Nanobody substitutions at a largely helical surface of NrdR

The nanobody covers a largely helical surface of NrdR, a bacterial transcriptional repressor, with strands and loops supplying the rest. Hydrophobic side chains share this patch with lysines, an arginine, a glutamate and several uncharged polar residues.

Target sequence: MICPFCGRDHDRVIDSRSSDGGHVVRRRRQCEECSKRFTTYERVEETNRLVVVKRDGTRAPFNRENILKGVQSACGKRAIAEAAKTRLVDEVEEEIHKVYDREVDSRRIGELVASKLRDLDEIAYVRFASEYYQFRNVGDILNQLEELNTRVKDVREQGKLFEDGEAAKRKGR

Starting nanobody sequence: QLQLVESGGGLVQAGGSMRLSCAASRNSGIAEMGWHRQAPGKQRELVAKILNDDTDYADSVKGRFTISRDNTKNTVYLQMNSLKVEDTAVYYCAAFYMLDWGTYWGQGTQVTVSS

In silico complex, binder last:
């Protein structure tokens, strides 16, 4: 580890202790070049530190249970297994964490859910999309279906963080 | 943002009836709506919820309480019959807002059932 005193990357651990109820390992290190000692903290990176940016600009923790509620709402009165809904939510969560590090726009979550619902059950998709995009007529539905299909394919085919993973394009990243 | 405004609470005698109302500030994007309550010294608990005309009730209120929703007025109602002293609580309206992927809460309305 880079020594904070001399800048050399040559040290040894001389002590390790659990702290914060076992969630953090505190290590005492000694630089082999300057002999000065320093402390480092090691913790598991939390996968739930992502926040959702709401339409009014406020922020809330990302919570997969909220995604599940939206999916269950759209799948109402459809013969869709709970396991299929759970898998859809798992896929959304995985894709969000691959592309976004700190924040995700709520609209982006909506687009991903809509895309996956379309693959799962077209009627559930129409129900979700009509509420989410506020469709007023069939023409609105057809237009959104065409646009959404193009955007989703671009994200999938790129298999990367690029259009969405250009962090500067994601406001606040 | 979504705002929820409850009304209809107050004092009522045991065995009586009361109707709570909750109006939402938005017409679309609201999926599940429901009522929760919190009695003094207790945790907030689900009372009733409605999603796509499907209703669900806590066991303690089944047969006595009825949830309904008027989508044209964006309002959810809780009809409470055969009220008991143990129904005394602050009642909160809740709505799931799909556009923000979150649940919104009203300010709460006090229901007091006297013996």
């Amino acid at each position: 580890m880079i020594c904070p005193f001399c800048g050399r990357d040559h040290d040894r651990v001389i002590d390790s202790r659990s702290s914060d109820g076992g969630h953090v390992v505190r290590r005492r290190r000694q630089c082999e070049e300057c002999s000065k000692r320093f402390t480092t903290y090691e913790r598991v990176e939390e996968t739930n530190r992502l926040v959702v940016v709401k339409r009014d600009g406020t922020r809330a923790p990302f919570n997969r249970e909220n995604i599940l509620k939206g999916v269950q709402s759209a799948c109402g009165k459809r013969a869709i297994a709970e396991a299929a809904k759970t898998r859809l939510v798992d896929e959304v969560e995985e894709e969000i964490h691959k592309v976004y590090d700190r924040e995700v726009d709520s609209r982006r979550i909506g687009e991903l859910v809509a895309s996956k619902l379309r693959d799962l059950d077209e009627i559930a998709y129409v129900r979700f999309a009509s509420e989410y995009y506020q469709f007023r007529n069939v023409g609105d539905i057809l237009n959104q279906l065409e646009e959404l299909n193009t955007r989703v394919k671009d994200v999938r085919e790129q298999g990367k963080l690029f259009e969405d993973g250009e962090a500067a394009k994601r406001k606040g990243r | 943002q979504l705002q929820l405004v409850e009304s209809g609470g107050g004092l009522v005698q045991a065995g009586g009836s009361m109707r709570l109302s909750c109006a939402a500030s938005r017409n679309s994007g609201i999926a599940e709506m429901g009522w929760h309550r919190q009695a003094p010294g207790k945790q907030r608990e689900l009372v009733a919820k409605i999603l796509n005309d499907d209703t669900d009730y806590a066991d303690s209120v089944k047969g006595r309480f009825t949830i309904s929703r008027d989508n044209t007025k964006n309002t959810v109602y809780l009809q409470m019959n055969s009220l008991k002293v143990e129904d005394t609580a602050v009642y909160y309206c809740a709505a799931f807002y799909m556009l923000d992927w979150g649940t919104y809460w009203g300010q709460g309305t006090q229901v007091t059932v006297s013996s």

All structures and outcomes here are computed predictions, not laboratory measurements. Residues are numbered sequentially along each chain, not by an antibody scheme, and the nanobody's binding loops are called CDR1, CDR2 and CDR3. Each trial alters the reference, meaning the best nanobody so far, and is compared with it. The starting sequence is the first reference.

Trial 1. Gly29 to Asn adds a side chain in CDR1, where the glycine backbone hydrogen-bonds to target Glu131. Predicted affinity is essentially unchanged, and the reference stays. Asn29 hydrogen-bonds to the target's Glu131 backbone and to Gln134, which it also rests against. These polar contacts may only repay the cost of displacing water.

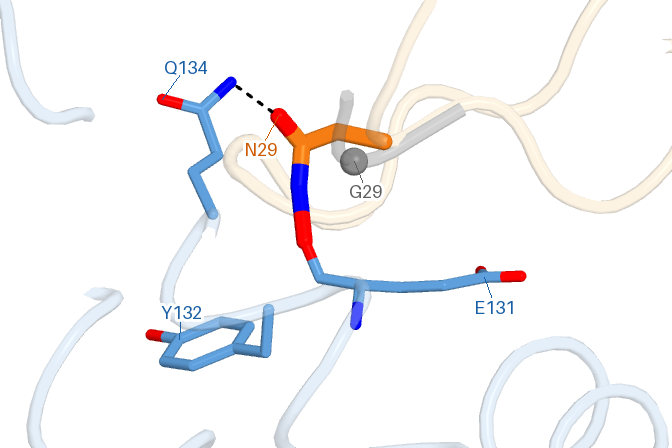
Gly29 to Asn beside target Glu131, Tyr132 and Gln134, with the old residue gray, the new one orange and the target's residues blue. The close-ups each come from a single predicted structure, whose polar contacts are dashed; the discussion ignores those that don't recur across predictions.

Trial 2. Trp101 to Ser changes a CDR3 residue that lies against target Ile67, Ser106, Ile109, Gly110, Val113, Phe128 and Tyr132. Its ring hydrogen-bonds to the target's Ser106 backbone, and its own backbone to target Asn66. The substitution is predicted to impair binding and is dropped. The variant cannot be placed reliably on the target, probably because serine leaves a mostly hydrophobic pocket unfilled.

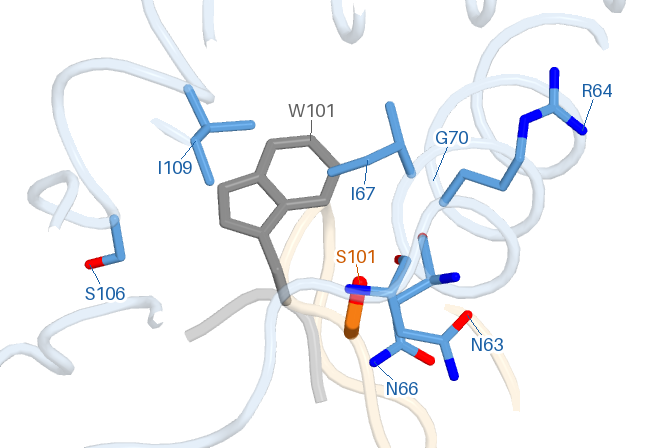
Trp101 to Ser, overlaid on the reference pose, with target residues including Asn66, Ile67, Ser106 and Ile109.

Trial 3. Ser28 to Asn in CDR1 comes with Gly102 to Ala in CDR3. The serine hydrogen-bonds to target Gln134, while the glycine only grazes target Asn66. The pair is predicted to improve binding, and both enter the reference. Asn28 lightly contacts target Glu131 and Gln134, Ala102 brushes target Lys54, Ala60 and Asn66, and the binder's Tyr104 now leans on that lysine. Alanine may steady the loop, but neither substitution can be credited alone.

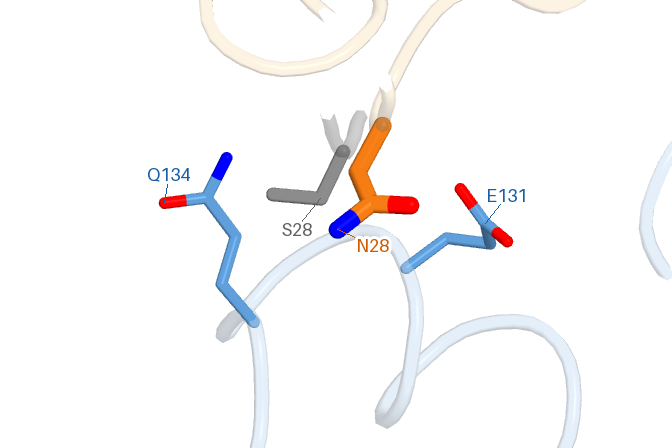
Ser28 to Asn, shown with target Glu131 and Gln134.

Trial 4. Asn52 to Leu in CDR2 is paired with Trp101 to Tyr. The asparagine hydrogen-bonds to the backbone of target Gln72 and Ser73, and the tryptophan occupies its hydrophobic pocket. Predicted affinity falls steeply, so neither is kept. No dependable bound arrangement emerges. Leucine's side chain cannot hydrogen-bond and tyrosine cannot reproduce tryptophan's shape, so either or both could be responsible.

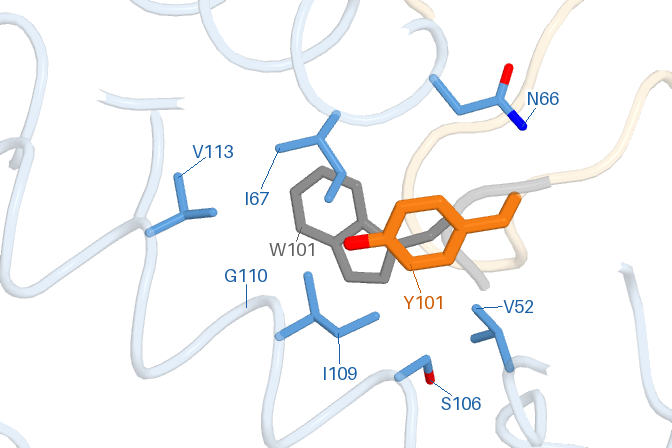
Trp101 to Tyr among target residues including Ile67, Ser106, Ile109 and Val113.

Trial 5. Asp100 to Ser alters a CDR3 residue that sits against target Lys54 and hydrogen-bonds to the backbone of target Arg55. The variant is expected to be a much weaker binder and is set aside. Ser100 still meets the lysine, as the binder's Ala102 now does more closely, but the hydrogen bond is gone. Aspartate's reach and negative charge probably both suit this basic stretch of the target.

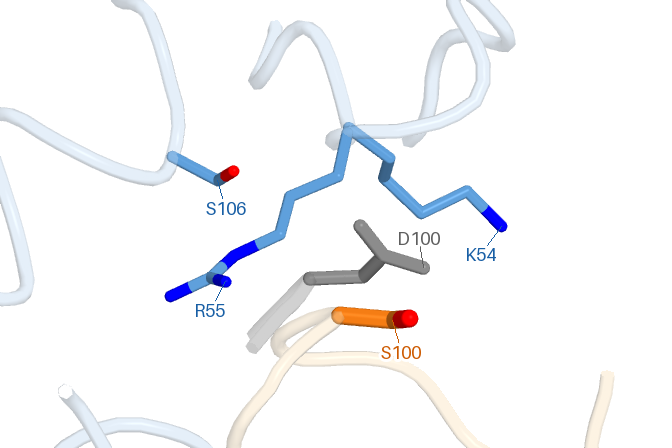
Asp100 to Ser next to target Lys54, Arg55 and Ser106.

Trial 6. Leu99 to Ile moves a side-chain branch in CDR3. The leucine contacts target Arg55 and Tyr132, and its backbone hydrogen-bonds to target Arg55 and Ser106. Predicted affinity rises, making this variant the reference. Ile99 keeps those contacts except for the hydrogen bond to the arginine, so the contacts alone do not explain the gain. Branching nearer the backbone may favor a suitable loop shape.

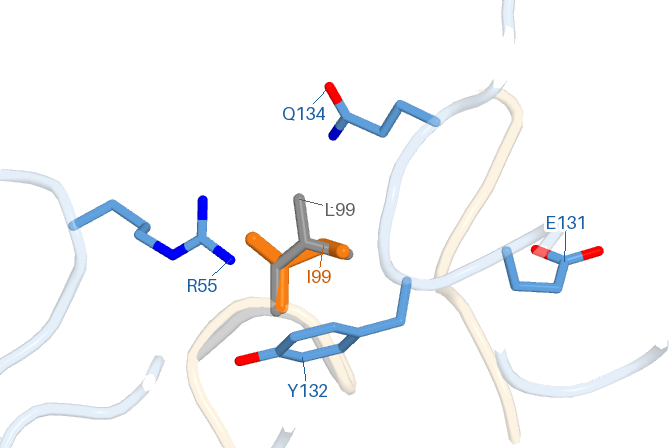
Leu99 to Ile, with target Arg55, Glu131, Tyr132 and Gln134.

Trial 7. Ile99 to Phe puts an aromatic ring where isoleucine meets target Arg55 and Tyr132. This is predicted to diminish binding, and isoleucine stays. Phe99 additionally reaches target Glu131 and restores the backbone hydrogen bond to target Arg55, while the binder's Met98 loses contact with target Gly70. The bulkier ring may disturb the seating of its neighbor.

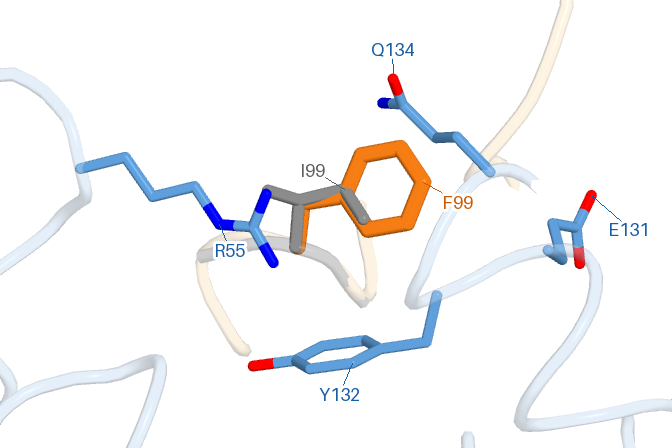
Ile99 to Phe near target Arg55, Glu131, Tyr132 and Gln134.

Trial 8. Phe96 to Met and Tyr104 to Pro both fall in CDR3. The phenylalanine rests on target Asn66 and Lys69, and the tyrosine lies against target Lys54 and hydrogen-bonds to it. Together they are predicted to impair binding severely, and both are discarded. Met96 keeps the same partners, but Pro104 makes no lasting target contact. The binder's Ile99 loses its hold on target Arg55 and Ser106, and its Asp100 no longer rests on target Lys54. Some contacts form in the other loops, though binder Lys49 nears the like-charged target Lys69. Proline may distort CDR3, but this trial does not isolate it.

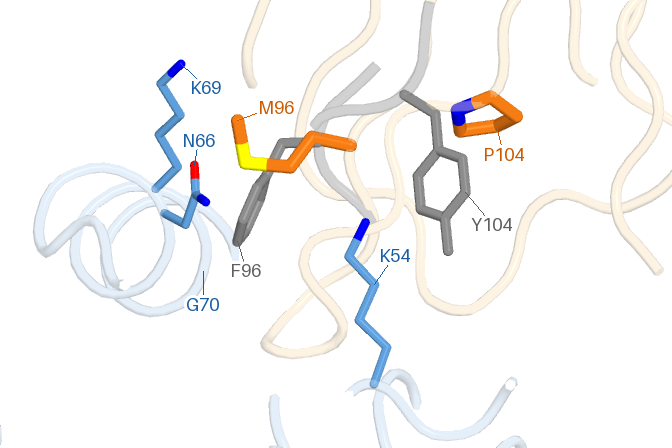
Phe96 to Met and Tyr104 to Pro, with target Lys54, Asn66, Lys69 and Gly70.

Trial 9. Met98 to Asn replaces a CDR3 side chain that spans target Gly70, Phe128 and Glu131. Predicted affinity falls, and methionine is retained. Asn98 only skims target Gly70, Glu131 and Tyr132. In CDR2, Leu51 gains contact with target Lys69, but Asn52 loses its hydrogen bond to target Ser73. A short polar amide seems a poor substitute for a long nonpolar chain that reaches the target's phenylalanine.

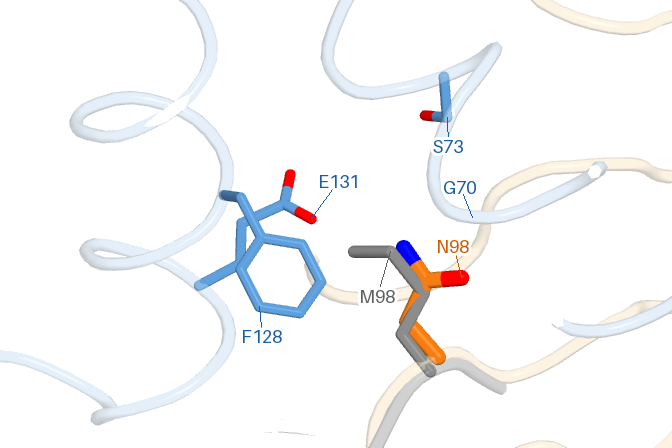
Met98 to Asn beside target Gly70, Ser73, Phe128 and Glu131.

Trial 10. Tyr104 to Lys exchanges the residue that rests on and hydrogen-bonds to target Lys54. A far weaker binder is expected, so the reference stands. Lys104 brings its positive charge close to the target's lysine, and the binder's Asn52 loses its hydrogen bond to target Gln72. Repulsion probably compounds the loss of the tyrosine contacts, a loss shared with trial 8.

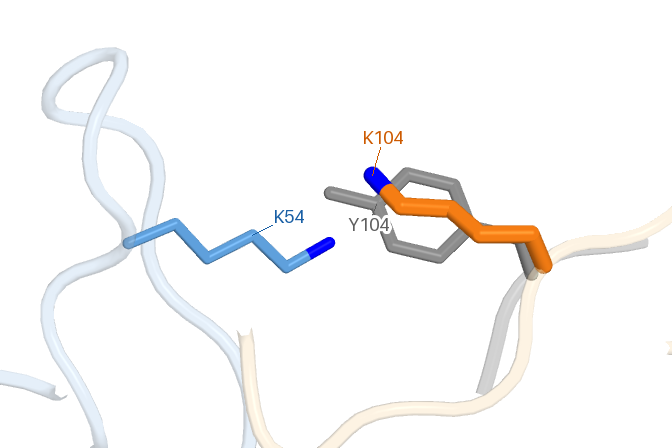
Tyr104 to Lys, shown with target Lys54.

Trial 11. Glu32 to Trp in CDR1 accompanies Met98 to Ile. The glutamate forms a salt bridge with target Lys69, and the methionine touches target Gly70, Phe128 and Glu131. The combination is predicted to diminish binding greatly and is not carried forward. Trp32 touches the lysine without pairing with its charge, and Ile98 no longer reaches target Glu131. Also lost are the bond from binder Asn52 to target Gln72 and the contact of binder Trp101 with target Tyr132. The missing salt bridge plausibly matters, though the two substitutions' effects cannot be separated.

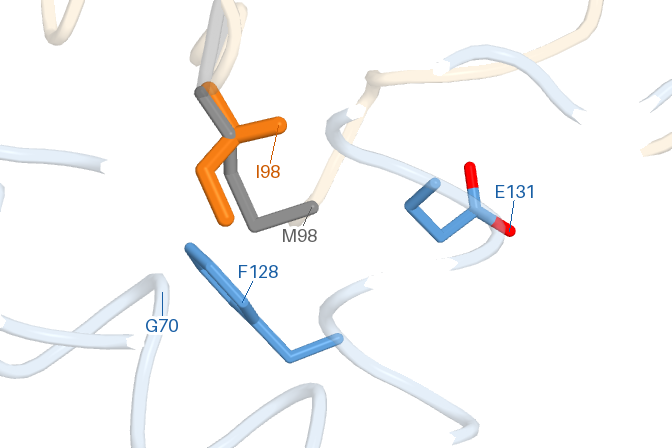
Met98 to Ile near target Gly70, Phe128 and Glu131.

Trial 12. Trp101 to Gln offers an amide in place of the ring held among target Ile67, Ile109, Val113, Phe128 and Tyr132. Predicted affinity falls sharply, and tryptophan remains. The variant's position on the target is too uncertain to describe. Glutamine can donate a hydrogen bond as tryptophan does, which suggests that the pocket needs the broad nonpolar ring itself.

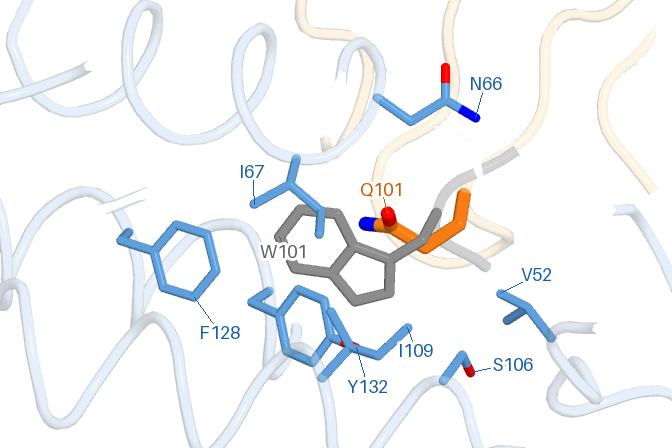
Trp101 to Gln among target residues including Ile67, Ile109, Phe128 and Tyr132.

Trial 13. Met98 to Lys places a positive charge where methionine meets target Gly70, Phe128 and Glu131. The variant is expected to be a weaker binder and is dropped. Lys98 forms a salt bridge with that glutamate and still touches the phenylalanine, but leaves the glycine. Hydrogen bonds from binder Gly29 to target Glu131 and from binder Asn52 to target Ser73 disappear. The charge pair apparently fails to make up for methionine's nonpolar fit.

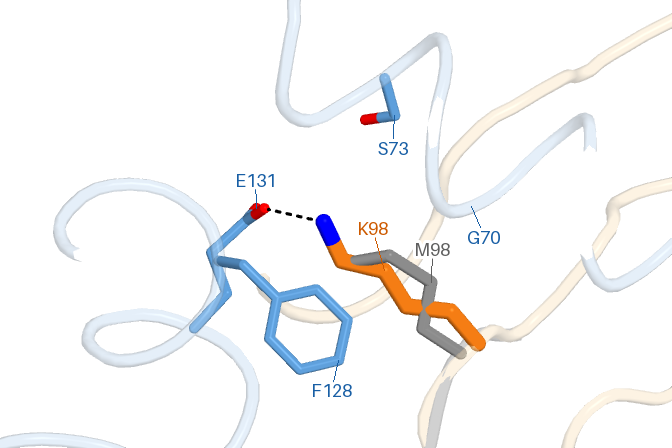
Met98 to Lys, with target Gly70, Ser73, Phe128 and Glu131.

Trial 14. Ile99 to Tyr returns to the side chain lying on target Arg55 and Tyr132. It is predicted to impair binding, leaving the reference as it is. Tyr99 keeps both contacts, extends to target Glu131 and Gln134, and adds hydrogen bonds to the target's Arg55 and Glu131 backbone. These richer contacts do not explain the decline. As with phenylalanine, accommodating a ring may strain the loop.

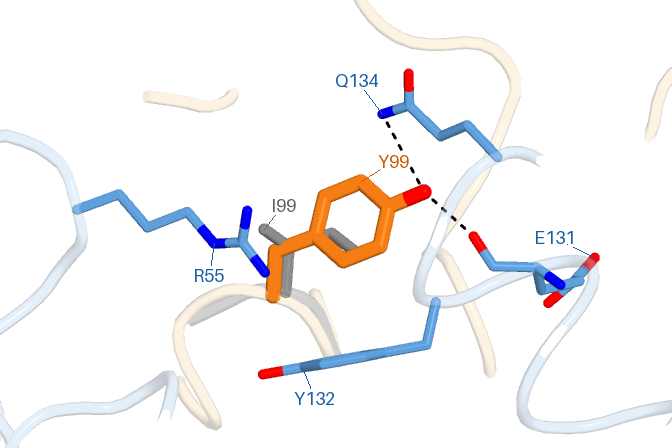
Ile99 to Tyr beside target Arg55, Glu131, Tyr132 and Gln134.

Trial 15. Phe96 to Thr swaps the ring resting on target Asn66 and Lys69 for a small polar side chain. The substitution is predicted to boost binding and joins the reference. Thr96 touches the same residues, while binder Leu51 gains contact with target Lys69 and binder Thr103 hydrogen-bonds to target Asn66. Less bulk may let nearby residues settle onto this polar part of the helix.

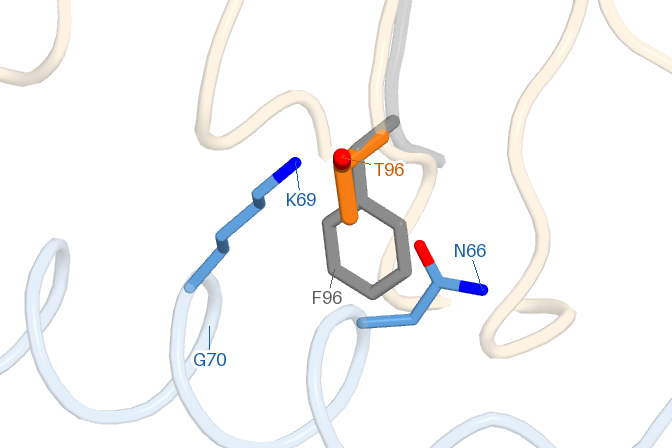
Phe96 to Thr next to target Asn66, Lys69 and Gly70.

Trial 16. Thr103 to Ser removes a methyl group from the CDR3 residue that hydrogen-bonds to target Asn66. Predicted affinity holds about level, and the reference keeps threonine. Ser103 makes the same bond, so the methyl group appears to contribute little.

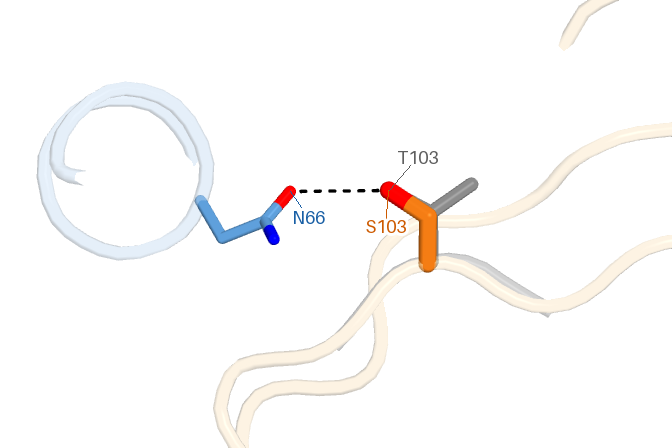
Thr103 to Ser, shown with target Asn66.

Trial 17. Ile30 to Lys changes a CDR1 residue in only glancing contact with target Glu131. This is predicted to diminish binding substantially, and isoleucine is kept. Lys30 lies against the glutamate and its backbone hydrogen-bonds to target Ser73, but its charge approaches target Arg127. Although binder Thr96 gains a hydrogen bond to target Lys69, binder Asn28 and Gly29 lose theirs to target Glu131, and Asn28 leaves target Gln134. Repulsion from the arginine and a displaced CDR1 are likely causes.

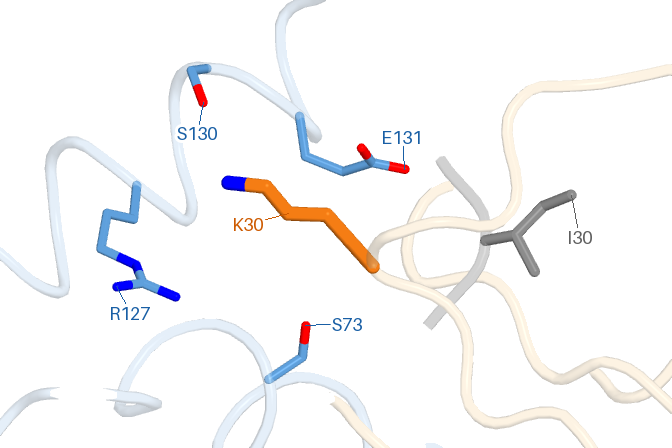
Ile30 to Lys, with the reference overlaid on the variant's pose, near target Ser73, Arg127, Ser130 and Glu131.

The best design overall is the reference set in trial 15, carrying Ser28 to Asn, Phe96 to Thr, Leu99 to Ile and Gly102 to Ala. It is expected to be a much stronger binder than the starting nanobody, and its interface is modelled with confidence.

Final nanobody sequence: QLQLVESGGGLVQAGGSMRLSCAASRNNGIAEMGWHRQAPGKQRELVAKILNDDTDYADSVKGRFTISRDNTKNTVYLQMNSLKVEDTAVYYCAATYMIDWATYWGQGTQVTVSS

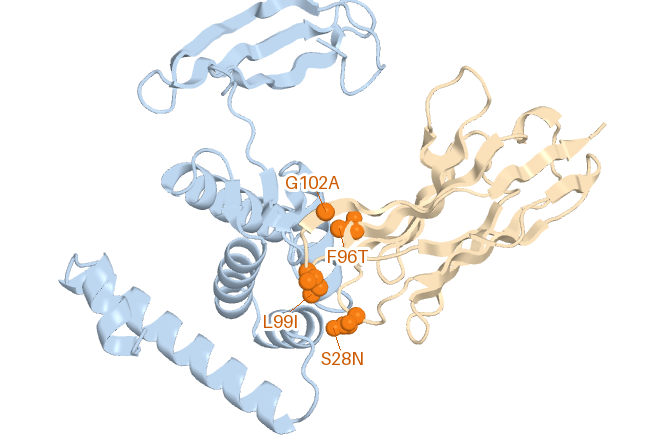
The whole final complex, with the target pale blue, the binder pale orange and the side chains that differ from the start as orange spheres.

The predictions favor a binder anchored by CDR3. Trp101 fills the target's hydrophobic pocket, while Asp100 and Tyr104 give target Lys54 an acidic neighbor and a hydrogen-bonding aromatic partner. At binder position 98, long, nonpolar methionine is preferred to asparagine or lysine. Isoleucine leads at 99 over leucine and the aromatic rings tried, and small, polar threonine outranks phenylalanine at 96. Either threonine or serine supplies the hydroxyl at 103.

Around this core, the favored design pairs Glu32 with target Lys69 and bonds Asn52 to the backbone of target Gln72 and Ser73, although neither binder position is tested alone. Its Asn28 and Ala102 are favored as a pair, and position 29 accepts glycine or asparagine. The predictions argue against small or polar replacements for Trp101, against giving up Asp100 or Tyr104, and against lysine at binder positions 104 and 30, close to the target's Lys54 and Arg127. An added hydrogen bond or salt bridge is not enough by itself: they favor side chains that fit their own site and leave the rest of the loops seated.